Substitutions in a nanobody directed against a Burkholderiales transcriptional regulator

The surface covered by the nanobody comprised an early helix bearing both greasy and basic side chains, a later, more polar helix, and neighbouring strands and loops. It belonged to a transcriptional regulator from Burkholderiales, of which the sequence may represent one domain. All structures and outcomes were computed, and no binding measurement contributed.

Target sequence: MKVGIATVEKYKARTMAIARGEYVPSADEPKAWFRSLETLAQVLSAKNRALLALIAETNPASLNELVEKAGRAKSNLSRTLRTMESYGLVHFEEGHRREIAPRVTYSGVELEMTFQ

Starting nanobody sequence: QVQLVETGGGLVQAGGSLRLSCAASGRTFSGYAMAWFRQAPGTEREFVALINLQEIDLYADSVKGRFVISRDNDKNMAYLQMNSLKSEDTAIYYCGAERGGLNYPGLGPSDYDYWGQGTQVTVSS

In silico complex, binder last:
Amino acid sequence: MKVGIATVEKYKARTMAIARGEYVPSADEPKAWFRSLETLAQVLSAKNRALLALIAETNPASLNELVEKAGRAKSNLSRTLRTMESYGLVHFEEGHRREIAPRVTYSGVELEMTFQ
Amino acid sequence: QVQLVETGGGLVQAGGSLRLSCAASGRTFSGYAMAWFRQAPGTEREFVALINLQEIDLYADSVKGRFVISRDNDKNMAYLQMNSLKSEDTAIYYCGAERGGLNYPGLGPSDYDYWGQGTQVTVSS
């Protein structure tokens, strides 16, 4: 998944420009936008990248199964996964017996950043 | 997979306020961008407001400063607070949901996967 850095105001302006037909985005443009490099570093910390790898390797059947394998408190894990979902890194599938299972949406992340 | 039901419409005098609610069924509500559209007789469904997965909100110019969109993922609810209502706000208001909502959040009706049945808002002078 390609990601970019944009302030909230730049994101809103770009969205309105697309809607007005003033800008046609290419397929190669970022799919998710972080408000700052610091936010990106928090979301994609070493610990969180290890969590993504664990989900990708084990395809857990439920949040409880992931909690057991990750060794984190369930409340902290749930909060982290919801944050990752908001950036498109994780999605949830309804599994067997109405359980919700976390899945990694992409195999990796590519940062596109300019100095302007 | 997601069902949406709007409530809170009704008759209100110009300058008044209403709060619309959109109740969503489904277990993955947090994975959707939520929007309000409206349609007056003889017109196409037009964008009013959206709120994405990161709670970034965006408004049509005609409602900016008067309407506030919000969401409560724990309750599977989206809301539209409508203040300083005008007669031109009279329409059927629809709640829409778009999965993923981060790539080019949809401002057109065709960008939304699920819709409610609509709720009538009538603003009298």
């Amino acid at each position: 998944m390609k990601v970019g850095i944009a302030t909230v105001e730049k994101y809103k302006a770009r969205t309105m420009a697309i809607a007005r037909g003033e800008y046609v985005p290419s397929a190669d443009e970022p799919k998710a936008w972080f408000r700052s490099l610091e936010t990106l570093a928090q979301v994609l910390s070493a610990k969180n990248r290890a969590l993504l790898a664990l989900i990708a390797e084990t395809n857990p059947a439920s949040l409880n199964e992931l909690v057991e394998k990750a060794g984190r408190a369930k409340s902290n894990l749930s909060r982290t996964l919801r944050t990752m979902e908001s950036y498109g890194l994780v999605h949830f599938e309804e599994g067997h017996r109405r359980e919700i299972a976390p899945r990694v949406t992409y195999s990796g992340v590519e940062l596109e950043m300019t100095f302007q | 997979q997601v069902q949406l039901v709007e409530t809170g419409g009704g008759l209100v005098q110009a300058g008044g306020s209403l709060r619309l609610s959109c109740a969503a069924s489904g277990r993955t509500f947090s994975g959707y961008a939520m929007a309000w559209f409206r349609q007056a007789p003889g017109t196409e469904r037009e964008f009013v407001a959206l709120i994405n997965l990161q709670e970034i909100d965006l408004y049509a110019d005609s409602v900016k400063g008067r309407f506030v969109i919000s969401r409560d993922n724990d309750k599977n609810m989206a809301y539209l607070q409508m203040n300083s209502l005008k007669s031109e706000d009279t329409a059927i208001y629809y709640c829409g949901a778009e999965r993923g909502g981060l790539n080019y959040p949809g401002l057109g009706p065709s960008d939304y996967d699920y819709w409610g049945q609509g709720t009538q808002v009538t603003v009298s002078s």

Residues were numbered sequentially along each chain, without an antibody numbering scheme. Each mutant was made from, and compared with, the best design so far, termed the incumbent.

(1) The substitution p.Arg27His, in CDR1, was examined and predicted to leave binding unchanged. Arg27 had formed a salt bridge with target Glu94 and a hydrogen bond to the backbone of target Arg98, at the price of bringing two positive charges together. Histidine gave up all three interactions, but hydrogen-bonded to Glu94 and still lay against target Ile100. The losses and the relief may have balanced, and Arg27 stayed.

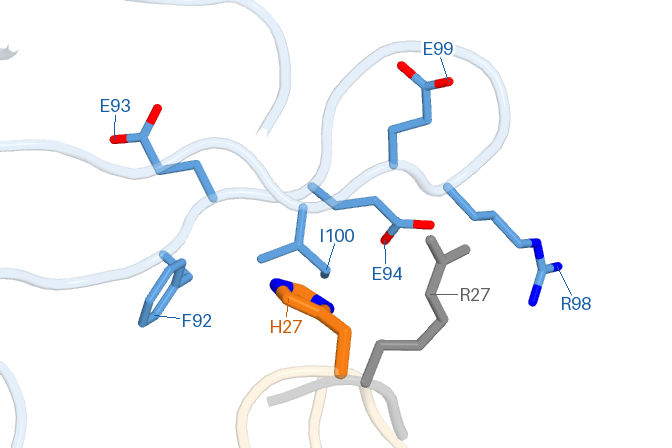
The site of p.Arg27His near target Glu94, Arg98 and Ile100, with the old side chain gray, the new one orange and target residues blue. The close-ups each come from a single predicted structure, whose polar contacts are dashed; the description keeps to bonds found in a majority of the models.

(2) When p.Tyr59Phe was evaluated, the resulting binder was predicted to be about as tight as the incumbent. Either ring only grazed target Met16 from CDR2, suggesting that the hydroxyl did little for the interface. Binder Tyr104 lost its contact with target Pro25, and the substitution was not kept.

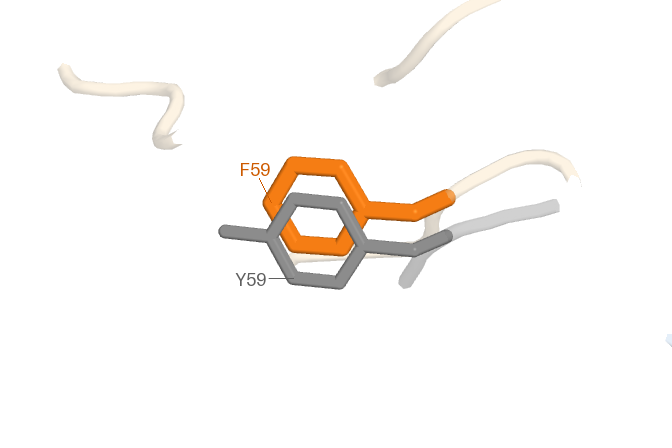
The site of p.Tyr59Phe, with no target residue near enough to be drawn.

(3) With p.Thr28Ser, the modelled binder appeared to hold the target just as tightly. Thr28 in CDR1 had rested on target Phe92, whereas serine, a methyl group smaller, made no lasting contact. A new backbone hydrogen bond between binder Asn103 and target Lys31 may have offset this and other lost packing. Threonine was retained.

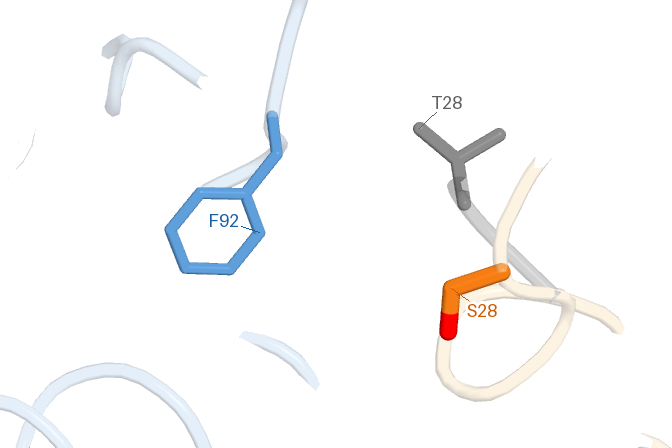
The site of p.Thr28Ser beside target Phe92.

(4) Relative to the incumbent, p.Leu58Gln was expected to bind about the same. Leu58 in CDR2 had lain across Lys12, Thr15 and Met16 of the target's early helix. Glutamine lost Met16 but hydrogen-bonded to the Lys12 backbone, apparently an even trade, and was not adopted.

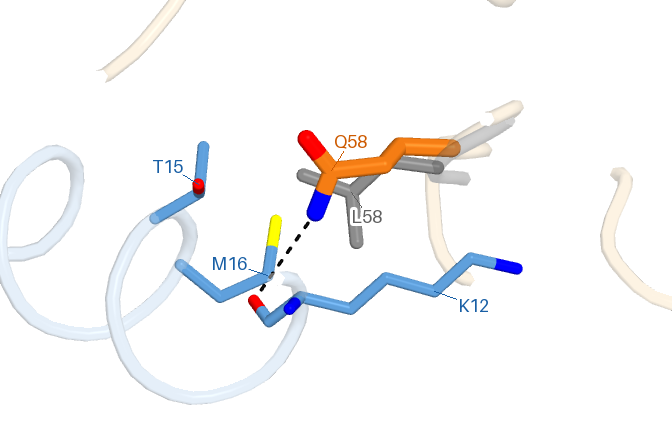
The site of p.Leu58Gln against target Lys12, Thr15 and Met16.

(5) With p.Leu107Val, predicted binding went up. Leu107 in CDR3 had touched target Met16 and Ala19; valine touched only Ala19, while binder Arg99 gained contact with target His91. The shorter side chain may have let the loop settle more comfortably, although the contacts did not establish this. The mutant became the incumbent.

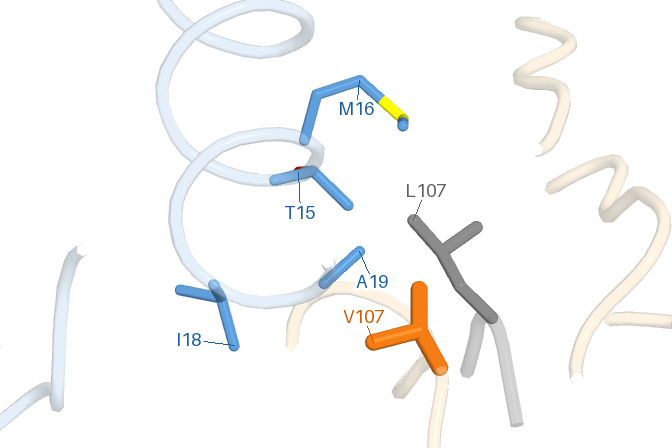
The site of p.Leu107Val near target Met16, Ile18 and Ala19.

(6) The substitution p.Leu58Tyr was examined and predicted to reduce binding. Tyrosine kept leucine's partners and added a hydrogen bond to target Thr15, but binder Ile56 lost target Val8, and binder Arg99 lost target His91. The bulky ring may have displaced the binder enough to outweigh the new bond. Leucine remained.

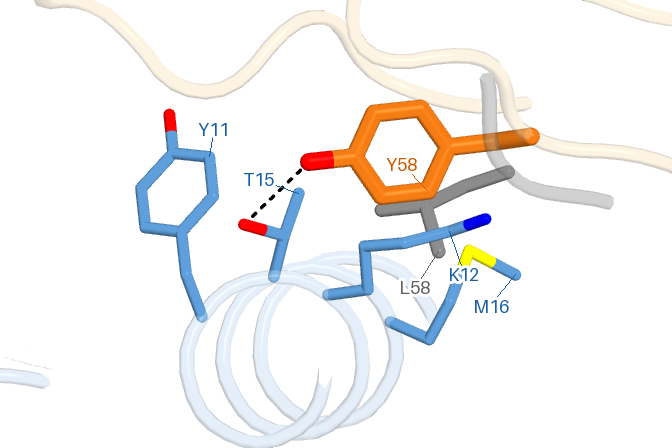
The site of p.Leu58Tyr among target Tyr11, Lys12, Thr15 and Met16.

(7) The pair p.Gly31Asn and p.Asp57Gly yielded a binder computed to be looser than the incumbent. In CDR1, Asn31 preserved glycine's backbone hydrogen bond to target Glu85 and added a bond to the backbone of target Phe92. In CDR2, Gly57 gave up aspartate's salt bridge with target Lys12 and probably made the loop more flexible. The two effects could not be separated, and neither substitution was kept.

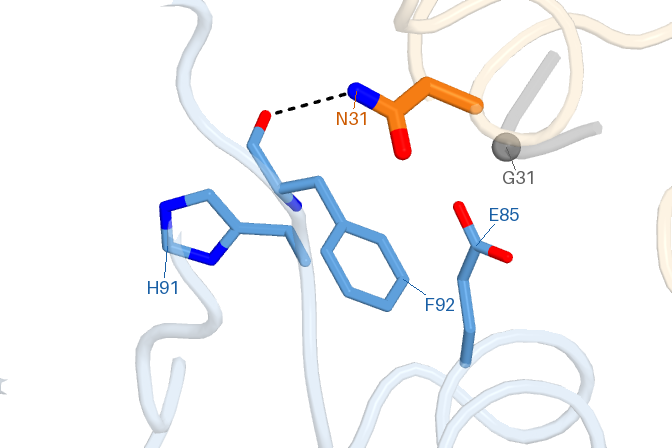
The site of p.Gly31Asn near target Glu85, His91 and Phe92.

(8) With p.Asp57Glu, the binder appeared just as tight in the prediction. The longer acid lost the salt bridge with target Lys12, although its backbone hydrogen-bonded to that residue. The bridge itself therefore seemed dispensable, at least while an acidic side chain remained. Asp57 stayed.

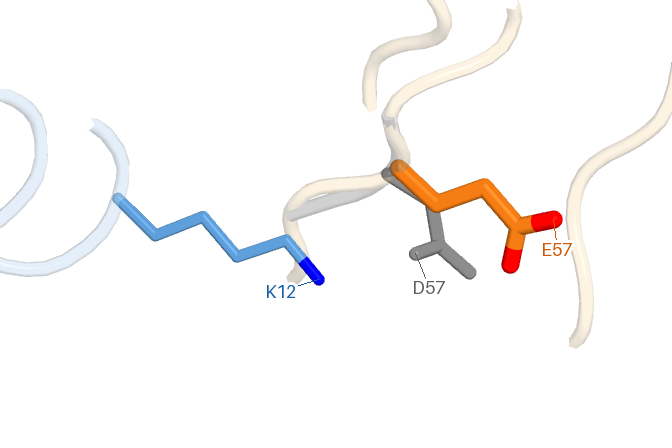
The site of p.Asp57Glu beside target Lys12.

(9) Relative to the incumbent, the mutant combining p.Gly26Lys and p.Leu58Pro was expected to bind worse. Gly26 in CDR1 had brushed target Glu94, and lysine found no stable partner. Pro58 held target Thr15 but no longer covered Lys12 or Met16. That lost packing and proline's restricted backbone were plausible causes, though the lysine may have contributed. Both were discarded.

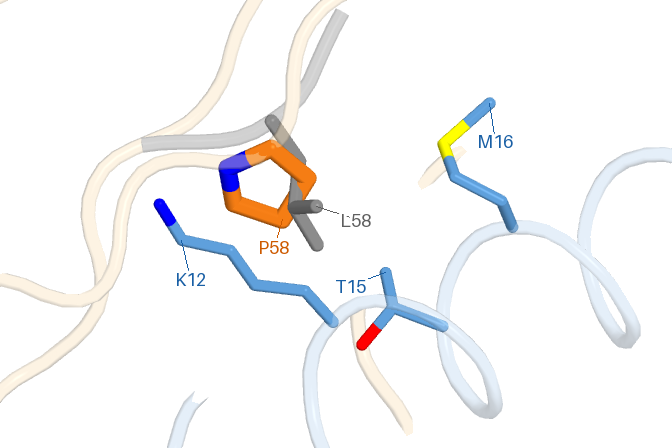
The site of p.Leu58Pro near target Lys12, Thr15 and Met16.

(10) Computed binding rose with p.Leu58Ile. Isoleucine kept target Lys12, Thr15 and Met16 and additionally reached Tyr11. Branching nearer the backbone probably fitted this helical face better, extending the nonpolar contact without adding bulk. This mutant, which also carried Val107, became the incumbent.

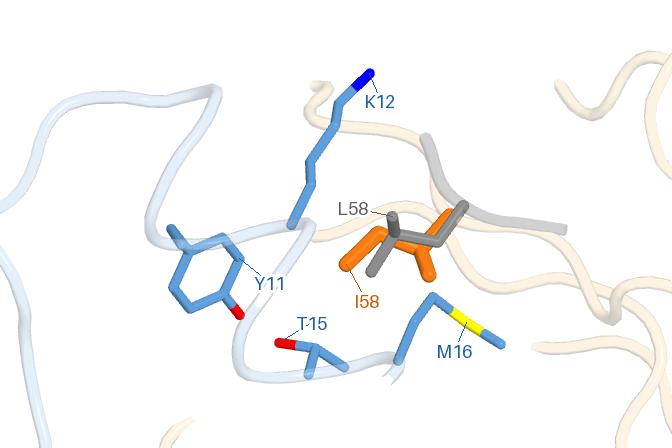
The site of p.Leu58Ile against target Tyr11, Lys12, Thr15 and Met16.

(11) The substitution p.Asn52Val was examined and predicted to reduce binding greatly. Asn52 in CDR2 had hydrogen-bonded to target Tyr11 in the starting design but only skimmed it in the incumbent. With valine, the complex could not be modelled reliably. So light a contact did not explain the loss; the amide may instead have supported the loop's shape. Asparagine was retained.

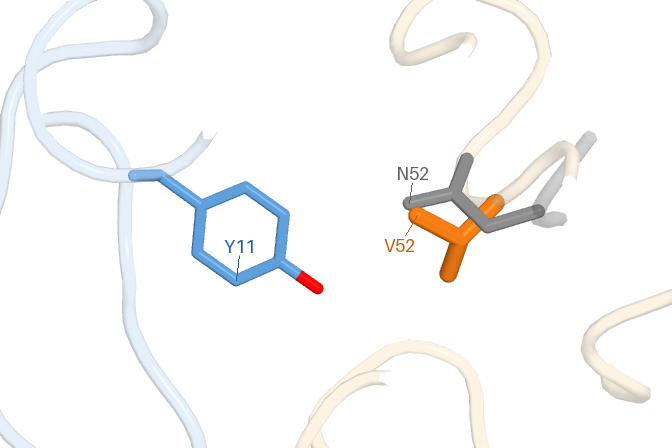
The site of p.Asn52Val near target Tyr11.

(12) Evaluation of p.Ile56Pro gave a binder predicted to be far looser than the incumbent. Ile56 in CDR2 had nestled against target Val8, Tyr11 and Lys12, and no dependable binding arrangement emerged with proline. Its ring probably removed hydrophobic reach, distorted the loop, or both. Ile56 stayed.

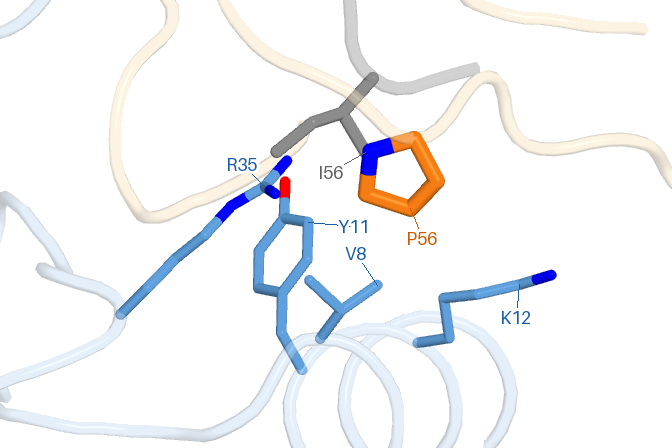
The site of p.Ile56Pro near target Val8, Tyr11, Lys12 and Arg35.

(13) With p.Gly100His, the modelled binder appeared to bind just as tightly. Neither residue at this CDR3 position engaged the target consistently, and binder Gln54 lost a hydrogen bond to target Tyr87. The added ring was evidently tolerated but was not adopted.

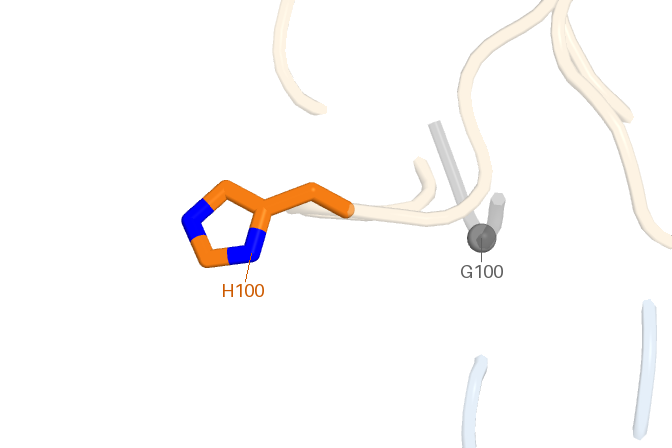
The site of p.Gly100His, with the old binder laid onto the new pose and no target residue near enough to be drawn.

(14) Relative to the incumbent, p.Ile58Phe with p.Val107Leu was expected to bind worse. Phe58 lost target Tyr11, while Leu107 regained target Met16. Binder Ile56 also left target Val8, as it had with Tyr58, and binder Arg27 lost its packing against target Glu94. Both substitutions undid earlier gains, so either could have been responsible, and neither was kept.

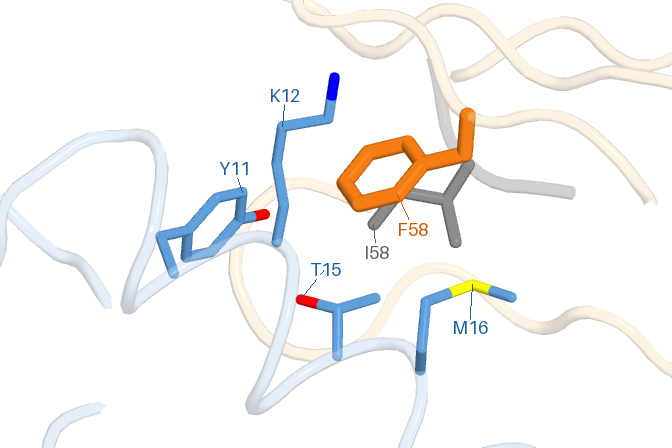
The site of p.Ile58Phe among target Tyr11, Lys12, Thr15 and Met16.

(15) With p.Tyr59Phe, now alongside Ile58 and Val107, predicted binding stayed put. Both rings again made only glancing contact with target Met16, consistent with a peripheral position. Tyrosine remained.

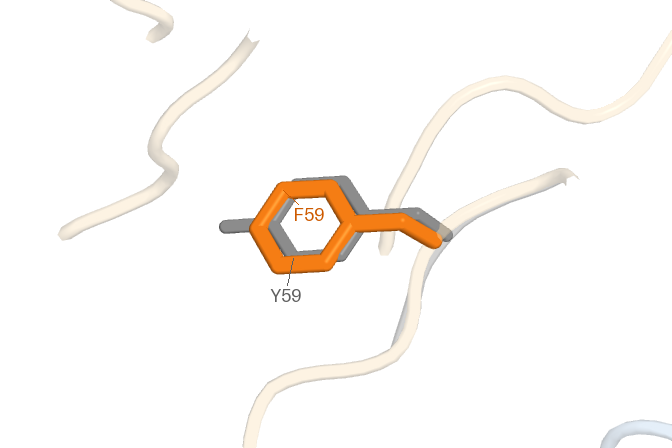
The site of p.Tyr59Phe, with no target residue within drawing range.

(16) The CDR3 pair p.Gly100His and p.Leu102Lys was examined and predicted to enhance binding. Unlike the glycine it replaced, His100 rested on target His91 and Thr105. Leu102 had only skirted target Lys31, Ala32 and Tyr106, whereas Lys102 lay against Lys31, presumably through its hydrocarbon stem. The backbone of binder Arg27 also gained a hydrogen bond to target Glu94. Because histidine alone had made no difference, the gain seemed to need the lysine, perhaps to reposition the loop, but lysine was never tested alone. Both were carried forward.

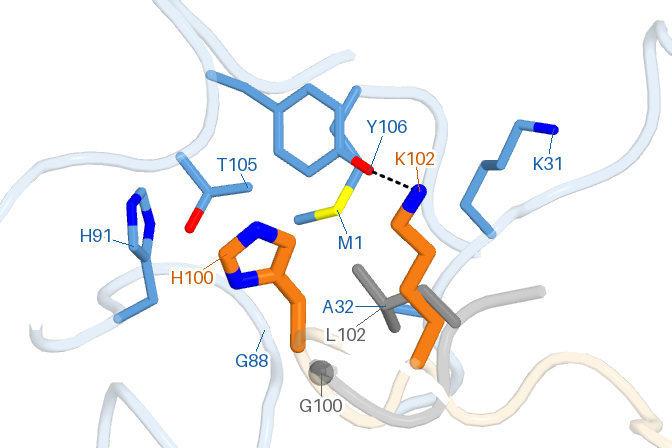
The sites of p.Leu102Lys and p.Gly100His near target Lys31, Ala32, His91, Thr105 and Tyr106.

The best design overall was mutant 16, carrying p.Leu58Ile, p.Gly100His, p.Leu102Lys and p.Leu107Val. It was predicted to bind far better than the starting nanobody, with moderate confidence in the modelled interface.

Final nanobody sequence: QVQLVETGGGLVQAGGSLRLSCAASGRTFSGYAMAWFRQAPGTEREFVALINLQEIDIYADSVKGRFVISRDNDKNMAYLQMNSLKSEDTAIYYCGAERHGKNYPGVGPSDYDYWGQGTQVTVSS

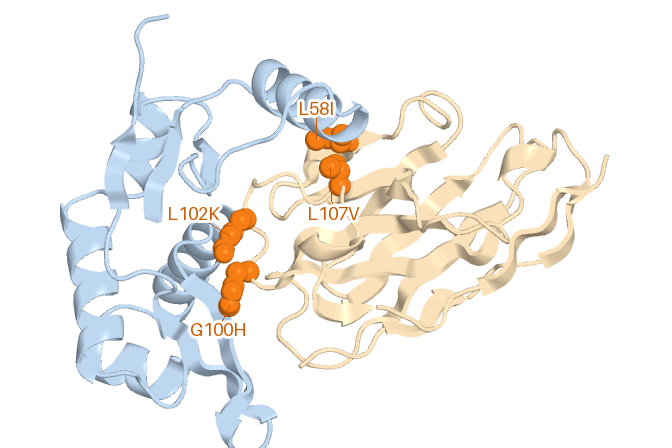
The whole final complex, with the target pale blue, the binder pale orange and side chains differing from the start shown as orange spheres.

The predictions favored compact, branched hydrophobic side chains along the target's early helix: binder Ile56 on Val8, Tyr11 and Lys12; Ile58 on Tyr11, Lys12, Thr15 and Met16; and Val107 on Ile18 and Ala19. They also favored keeping the polar binder residue Asn52 beside target Tyr11, and pairing His100 with Lys102 to engage target His91, Thr105 and Lys31. Either acid served at binder position 57, facing target Lys12, and positions 27, 28 and 59 tolerated the alternatives tried. Binder Ser30 bonded to target Arg82 and Glu85, and Asp61 paired with target Arg20, although neither was varied. The substitutions most strongly disfavored were valine at binder position 52 and proline at 56. Tyrosine at 58 was also disfavored, as, less certainly, were phenylalanine or proline there and glycine at 57, which appeared only in double mutants.